Redesigning a minibinder against a DUF6968 protein

The target is a DUF6968 domain-containing protein from Gemmatimonadota.

Target sequence: MDGAMSYVASVDLVAIDQAGKEVPVVFRVGAPEKVSSEEWRCHVSLDGLQEGLGFIHGADSMQALSLALGLAVTLLREFVARGGRLLYAGEQNKPLDESEWPLESYFGWLGDSPRAT

Starting binder: QSLSEQLIAKMRRAFDDQLSKGPTTLKGVRMVRAPIEYAFAAGMIIAKQRGLPTDEAERLYAEAMERVQRMLEALQ

Co-folded model of the target and the binder:
Amino acid sequence: MDGAMSYVASVDLVAIDQAGKEVPVVFRVGAPEKVSSEEWRCHVSLDGLQEGLGFIHGADSMQALSLALGLAVTLLREFVARGGRLLYAGEQNKPLDESEWPLESYFGWLGDSPRAT
Amino acid sequence: QSLSEQLIAKMRRAFDDQLSKGPTTLKGVRMVRAPIEYAFAAGMIIAKQRGLPTDEAERLYAEAMERVQRMLEALQ
């Protein structure tokens, strides 16, 4: 089976922890899939940061997608909260205003913002 | 409040928020169950990453899922 996973959105990142260790990270989300008359699932990956996330389930396609993205955002926010930084992959030699991946510009409107002060 | 206690409180709040909706249909119960399962998955991953014990989180999840199961049984 030529079974490359199909994704609807993807971004390649480098995660730099507080100690300066760099790890490539691939953040991808798939199209929601119907698994039964009342259950959907949506694939999400953060390979490099957290392996094996897999399918997140929901009662409809919107909920499955929302929760899958929510899981990834939660884990990315946790990494940043621990002193981590996220950059676009392959842009480490560029100025930070070009290379830093702006997590909250993508998702800062999804509630639970870490900017409480 | 310890880091472990903060995580547990966050999970408990998420579970209680969903359970308080009191769904009266099978679809409504499934709409409540999915975010509870998501919150547990996120909490377990964070606990592992931070080296925190997971037994209280697992107990809270089991309690929440027992309540979901009772809702399903009441509707069938």

All structures and outcomes here are computed predictions, and none comes from a measurement.

We begin with Y38→M, on the binder's second helix, and predicted affinity is much higher. The tyrosine lies against target L67, G70 and L71, with hydrogen bonds to T74 and the G70 backbone. Methionine gives up both bonds and keeps the packing, which suggests that a flexible, nonpolar chain fits this patch better than a rigid ring. This design becomes the template, the best so far, on which we build and against which we compare.

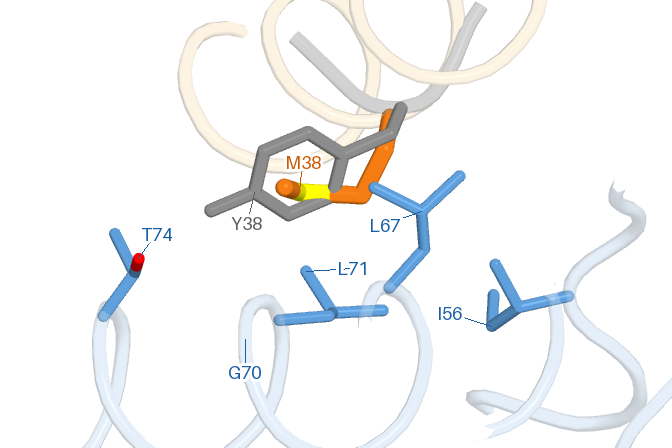
Y38→M beside target L67, G70, L71 and T74, with the old side chain gray, the new one orange and target residues blue. Dashes in these pictures mark polar contacts in a single prediction; the discussion ignores those that don't recur across predictions.

Next, Q49→N is predicted to be neutral. The shorter amide still hydrogen-bonds to target Q50, so either length seems to serve. The template keeps its glutamine.

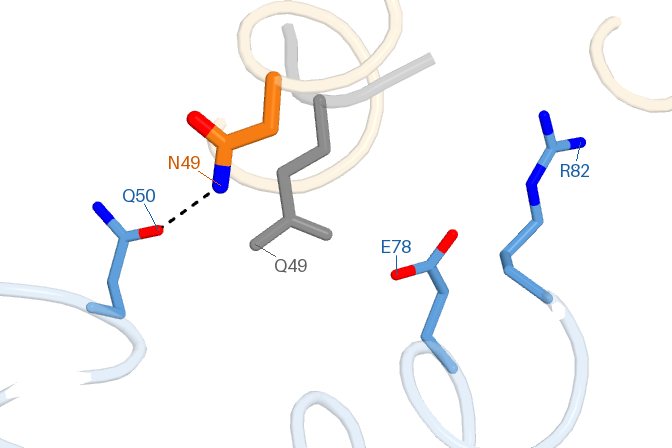
Q49→N with target Q50, E78 and R82.

Pairing M38→I with I45→V is expected to hurt. Isoleucine at 38 holds on to target L67 and picks up I56, but loses G70 and L71. Valine still meets target Q50 and L75, and binder L26 now touches target E38. The lost packing at 38 is a plausible cause, though we cannot separate the two replacements.

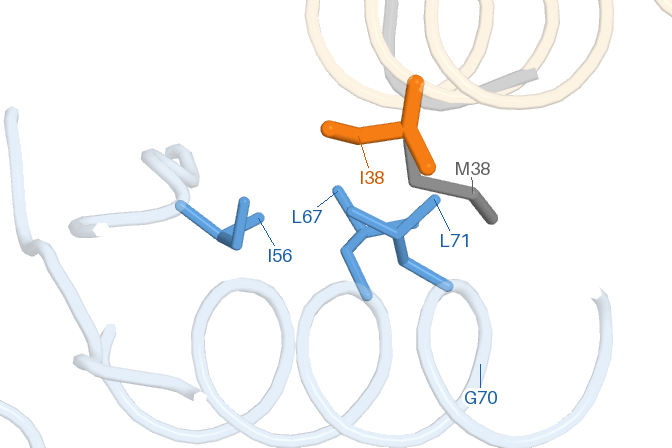
M38→I among target I56, L67, G70 and L71.

R50→K scores below the template. Both side chains form a salt bridge with target E78, but only arginine also rests against target R82. Its broad, flat tip may offer something that charge alone does not.

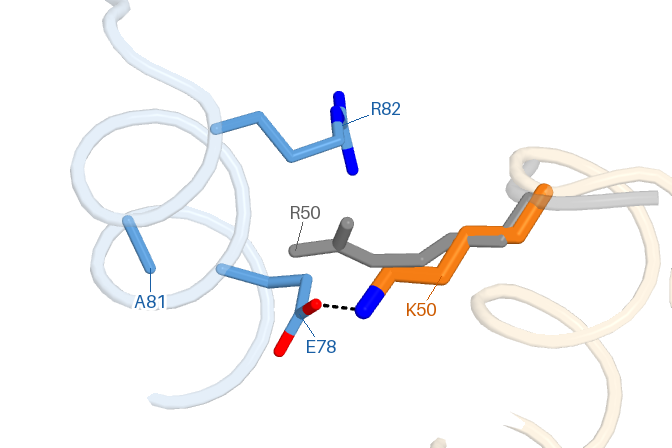
R50→K near target E78, A81 and R82.

Now take L26→F, I45→T, I46→T and R50→N together: predicted affinity is far lower. Position 26 loses its faint touch on target E38. The threonines keep their predecessors' partners, and T46 adds a hydrogen bond to target E78. Asparagine drops the salt bridge to E78, although binder K10 forms one. Smaller, polar side chains may cover this end of the site poorly.

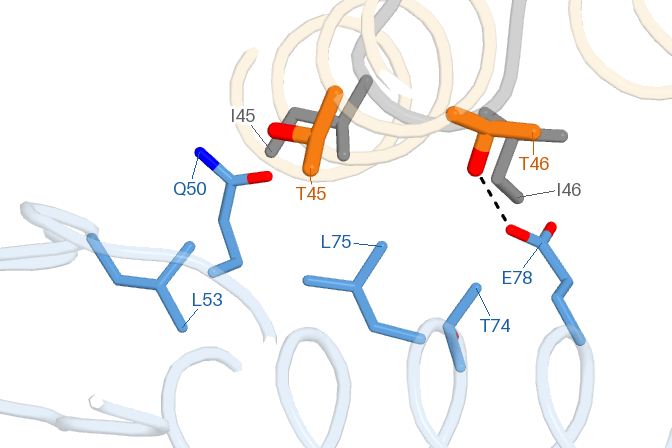
I45→T and I46→T facing target Q50, L75 and E78.

With R30→S and M31→L, the prediction hardly moves. Serine trades the salt bridge to target E38 for contact with A59, while leucine keeps A59 and the backbone hydrogen bond to target Q63. A new salt bridge from binder K27 to target D60 may compensate. We keep the template.

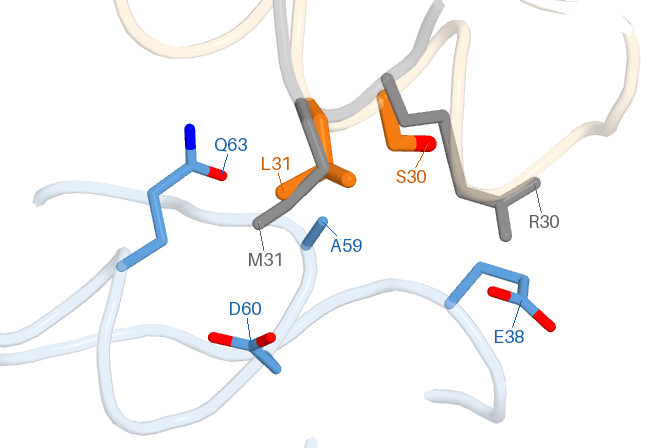
R30→S and M31→L with target E38, A59, D60 and Q63.

The combination of R30→K and Q49→E is predicted to be deleterious. Lysine hydrogen-bonds to the backbone of target S37 but lacks the salt bridge to E38, which binder K27 now touches. Glutamate leaves target Q50 for a salt bridge with R82. The new pairings apparently do not repay the old ones.

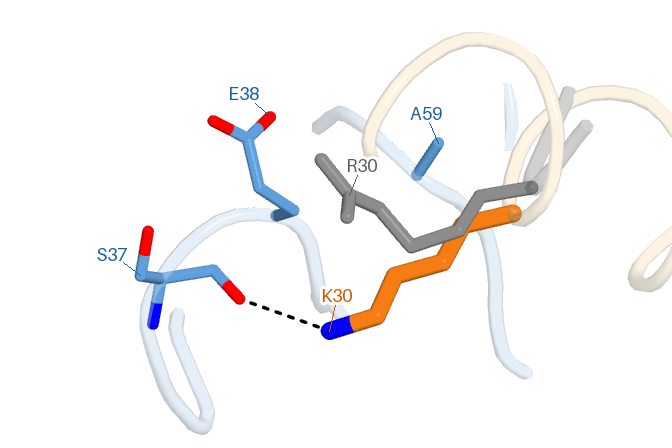
R30→K beside target S37, E38 and A59.

M31→L with I46→Y scores far below the template. The original residues meet target A59, Q63 and E78, but the variant cannot be placed reliably, so we have no new contacts to read. Since L31 is tolerated alongside S30, suspicion falls on the bulky tyrosine, without proof.

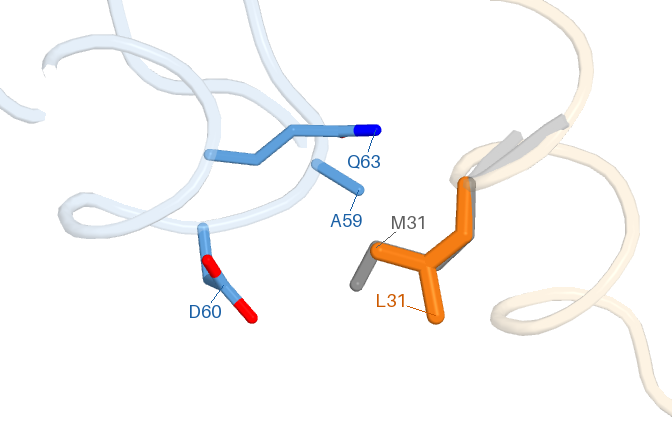
M31→L near target A59, D60 and Q63.

On its own, I45→F is expected to hurt. Phenylalanine retains target Q50 and L75 and even reaches L53, so the contacts do not explain the loss.

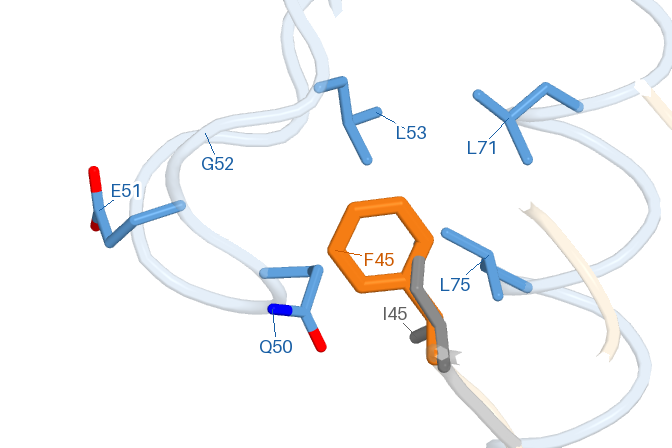
I45→F among target Q50, L53 and L75.

For A42→M, predicted affinity falls sharply. Alanine sits against target T74. Methionine reaches L71 as well, but binder M38, one turn away, loses target G70. The larger side chain may be crowding its neighbour out of position.

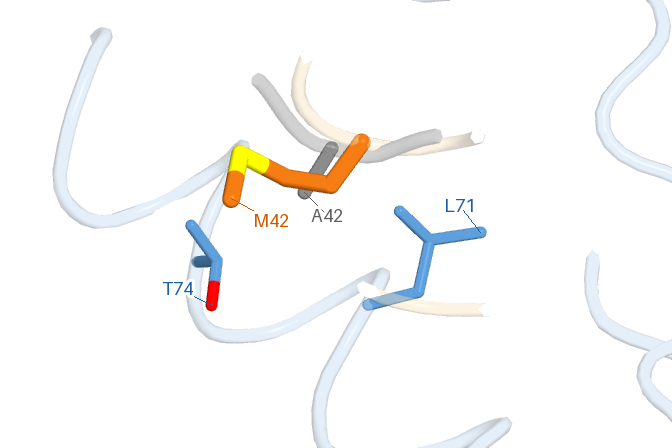
A42→M against target L71 and T74.

The next step combines L3→E, K27→H, P35→A and Y61→F, and is expected to help. Two positions without steady contacts become engaged: E3 forms a salt bridge with target R82, and H27 lies against target A59 and D60, hydrogen-bonding to the latter. Alanine only grazes target Q63 and L67, where proline rested on L67, and position 61 stays out of contact. Binder A34 also settles against target G58. No single replacement can claim the gain, and all four enter the template.

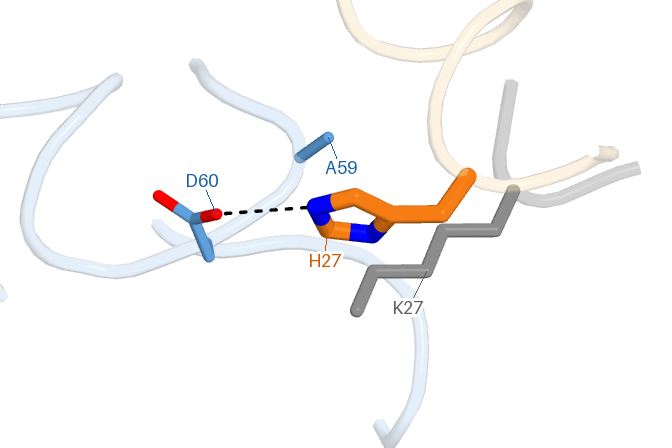
K27→H beside target A59 and D60.

A34→V is predicted to be strongly deleterious. Alanine sits against target G58, and with valine no dependable binding arrangement emerges. Glycine allows a close approach to the backbone, so there is probably no room for a branched side chain.

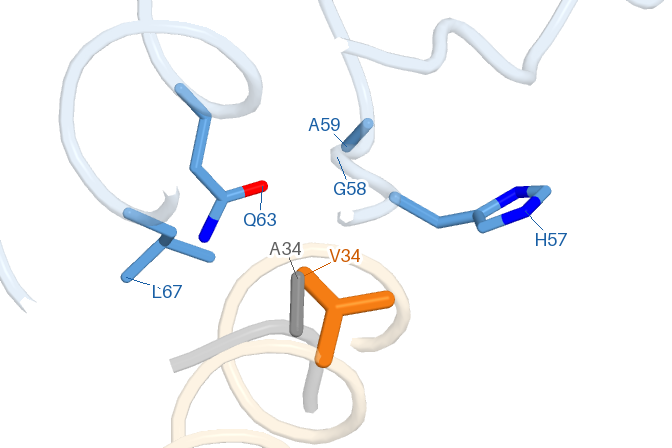
A34→V with target H57, G58, A59, Q63 and L67.

A42→E lowers predicted affinity. Where alanine only brushes target L71, T74 and L75, glutamate presses on L71 and T74, and binder M38 again loses target G70. Seeing this with both a charged and a nonpolar replacement points to size as the problem.

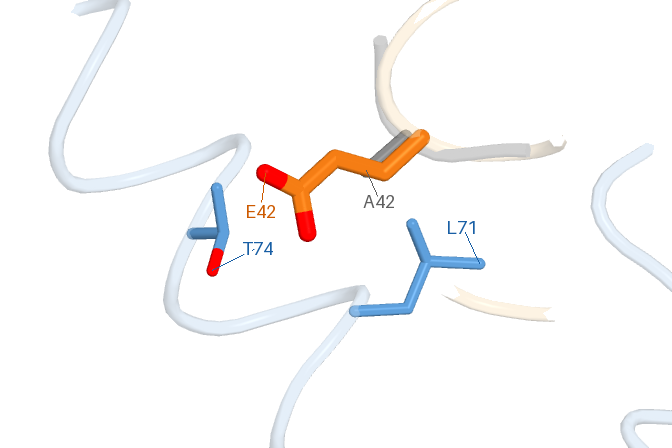
A42→E against target L71 and T74.

Together, H27→G, A34→E, Q49→D and R50→D score far below the template. The hydrogen bonds to target D60 and Q50 disappear. E34 meets target H57 and G58 but lies near E39, and D50, despite bridging to target R82, lies near E78. Repulsion between these acids likely adds to the cost of the lost bonds.

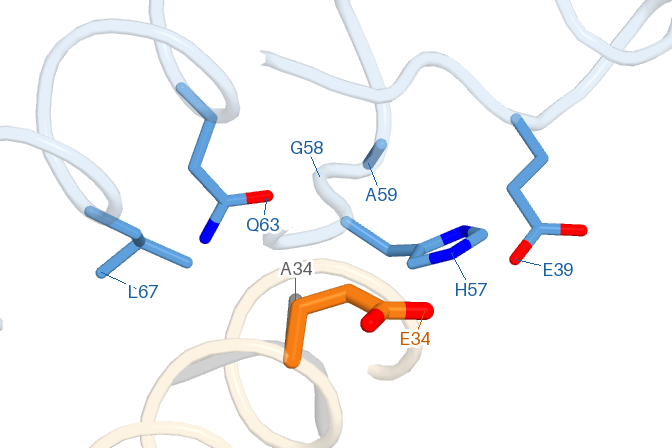
A34→E near target E39, H57 and G58.

Another set, K10→E, L26→K, A34→G and M44→I, is expected to hurt. Positions 10, 26 and 44 have little or no contact before or after. Glycine loses alanine's packing on target G58, binder H27 loses its bond to target D60, and binder R50 stops resting on target R82. New contacts from binder R30 and R33, to target A59 and E39 respectively, seem insufficient. Glycine may also loosen the helix.

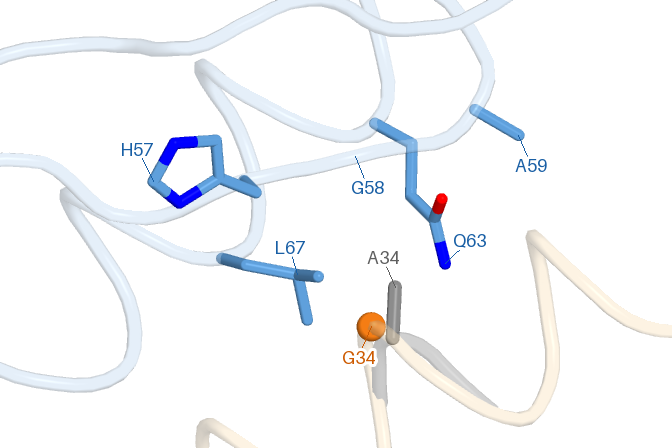
A34→G with target H57, G58, Q63 and L67.

Predicted affinity is much lower with R30→Y, M31→S, I46→K and R50→Q. The binder sits differently, with tyrosine along target E39, H57, G58 and A59. The salt bridges to target E38 and E78 and the hydrogen bond to Q63 are gone, and positions 46 and 50 disengage. Changing anchors at both ends of the helix probably lets it shift.

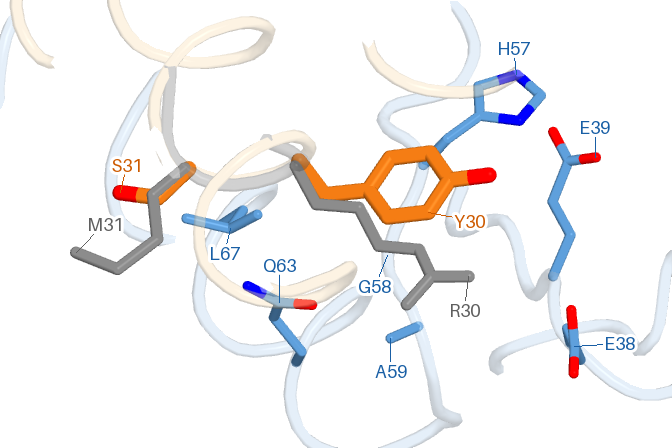
R30→Y and M31→S near target E38, H57, A59 and Q63, with the old binder laid onto the new pose.

H27→E plus A42→P is expected to hurt badly. The histidine that bonds to target D60 and the lightly touching alanine both go, and no reliable complex is predicted. An acid beside D60 could repel it, and proline could break the helix; either might be responsible.

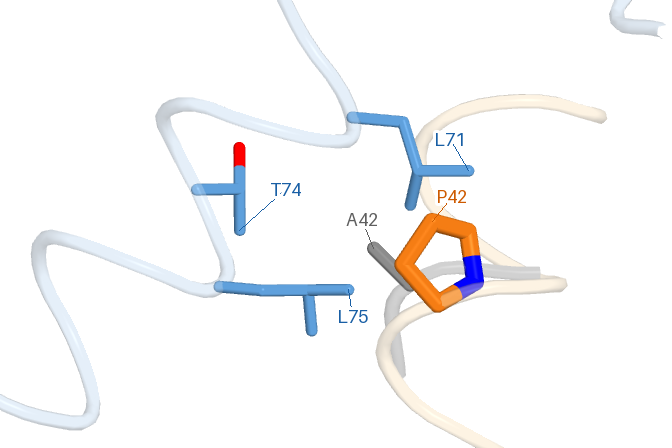
A42→P near target L71, T74 and L75, with the variant laid onto the earlier design's pose.

K10→E plus A41→K is predicted to be beneficial. Position 10 loses a marginal touch on target E78. At 41, alanine has no steady contact, whereas lysine lays its hydrocarbon stem along target L53, I56 and L71 and hydrogen-bonds to the L53 backbone. That makes lysine the likelier contributor, although it is not tested alone. Both replacements join the template.

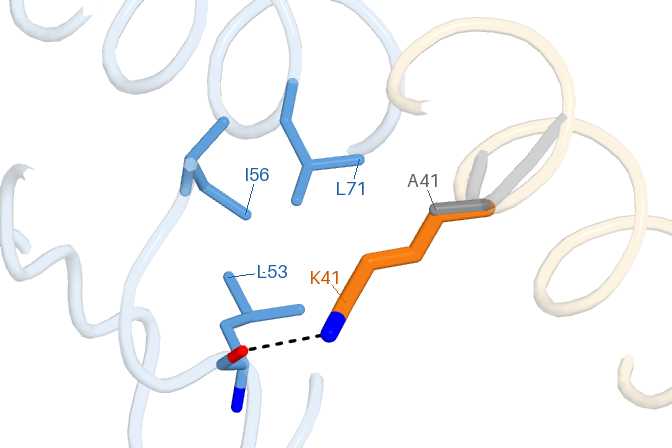
A41→K among target L53, I56 and L71.

E3→Y with I45→K scores below this template. Tyrosine replaces the salt bridge to target R82 with a hydrogen bond and packing. Lysine keeps target Q50 and L75 and adds L53 and a bond to the E51 backbone. The cost may lie in the lost charge pair, or in placing another positive charge one turn from binder K41.

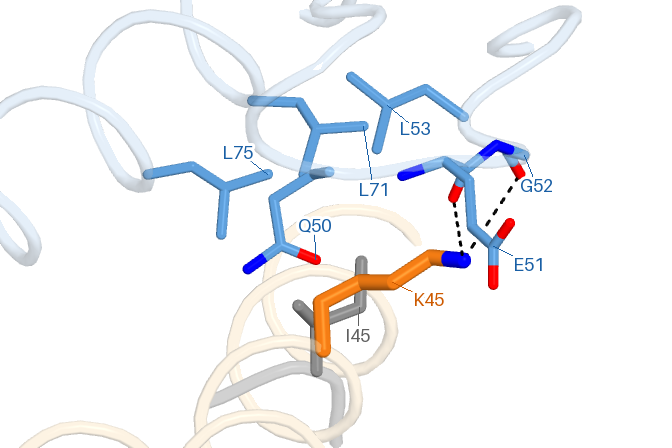
I45→K with target Q50, E51, L53 and L75.

The best design therefore carries L3→E, K10→E, K27→H, P35→A, Y38→M, A41→K and Y61→F. Its predicted affinity is far higher than at the start, and its interface is modelled with confidence.

Final binder: QSESEQLIAEMRRAFDDQLSKGPTTLHGVRMVRAAIEMAFKAGMIIAKQRGLPTDEAERLFAEAMERVQRMLEALQ

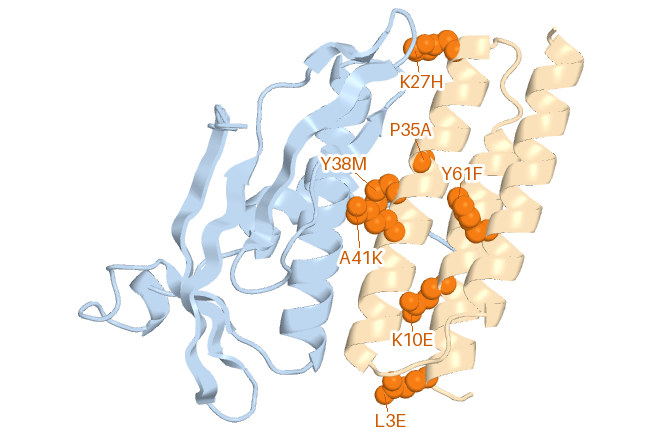
The whole final complex, with the target pale blue, the binder pale orange and side chains that differ from the start as orange spheres.

So what does this target want? The predictions favor a helix with nonpolar packing in the middle and polar contacts at each end. In the middle, they favor flexible methionine at binder position 38, against target I56, L67, G70 and L71, the one gain traced to a single replacement. Beside it go a long lysine at 41, reaching the target's L53 backbone, and isoleucines at 45 and 46.

At one end, the favored design pairs binder H27, R30 and M31 with target D60, E38 and Q63, though serine and leucine together can stand in at 30 and 31. At the other, it offers an amide at 49 to target Q50, arginine at 50 to target E78, and glutamate at 3 to target R82.

The predictions also favor keeping alanine at binder positions 34 and 42, where space appears tight. They argue against tyrosine at 38, phenylalanine at 45 and lysine at 50 and, less directly, against proline in the middle of the helix or acids facing the target's own acidic residues.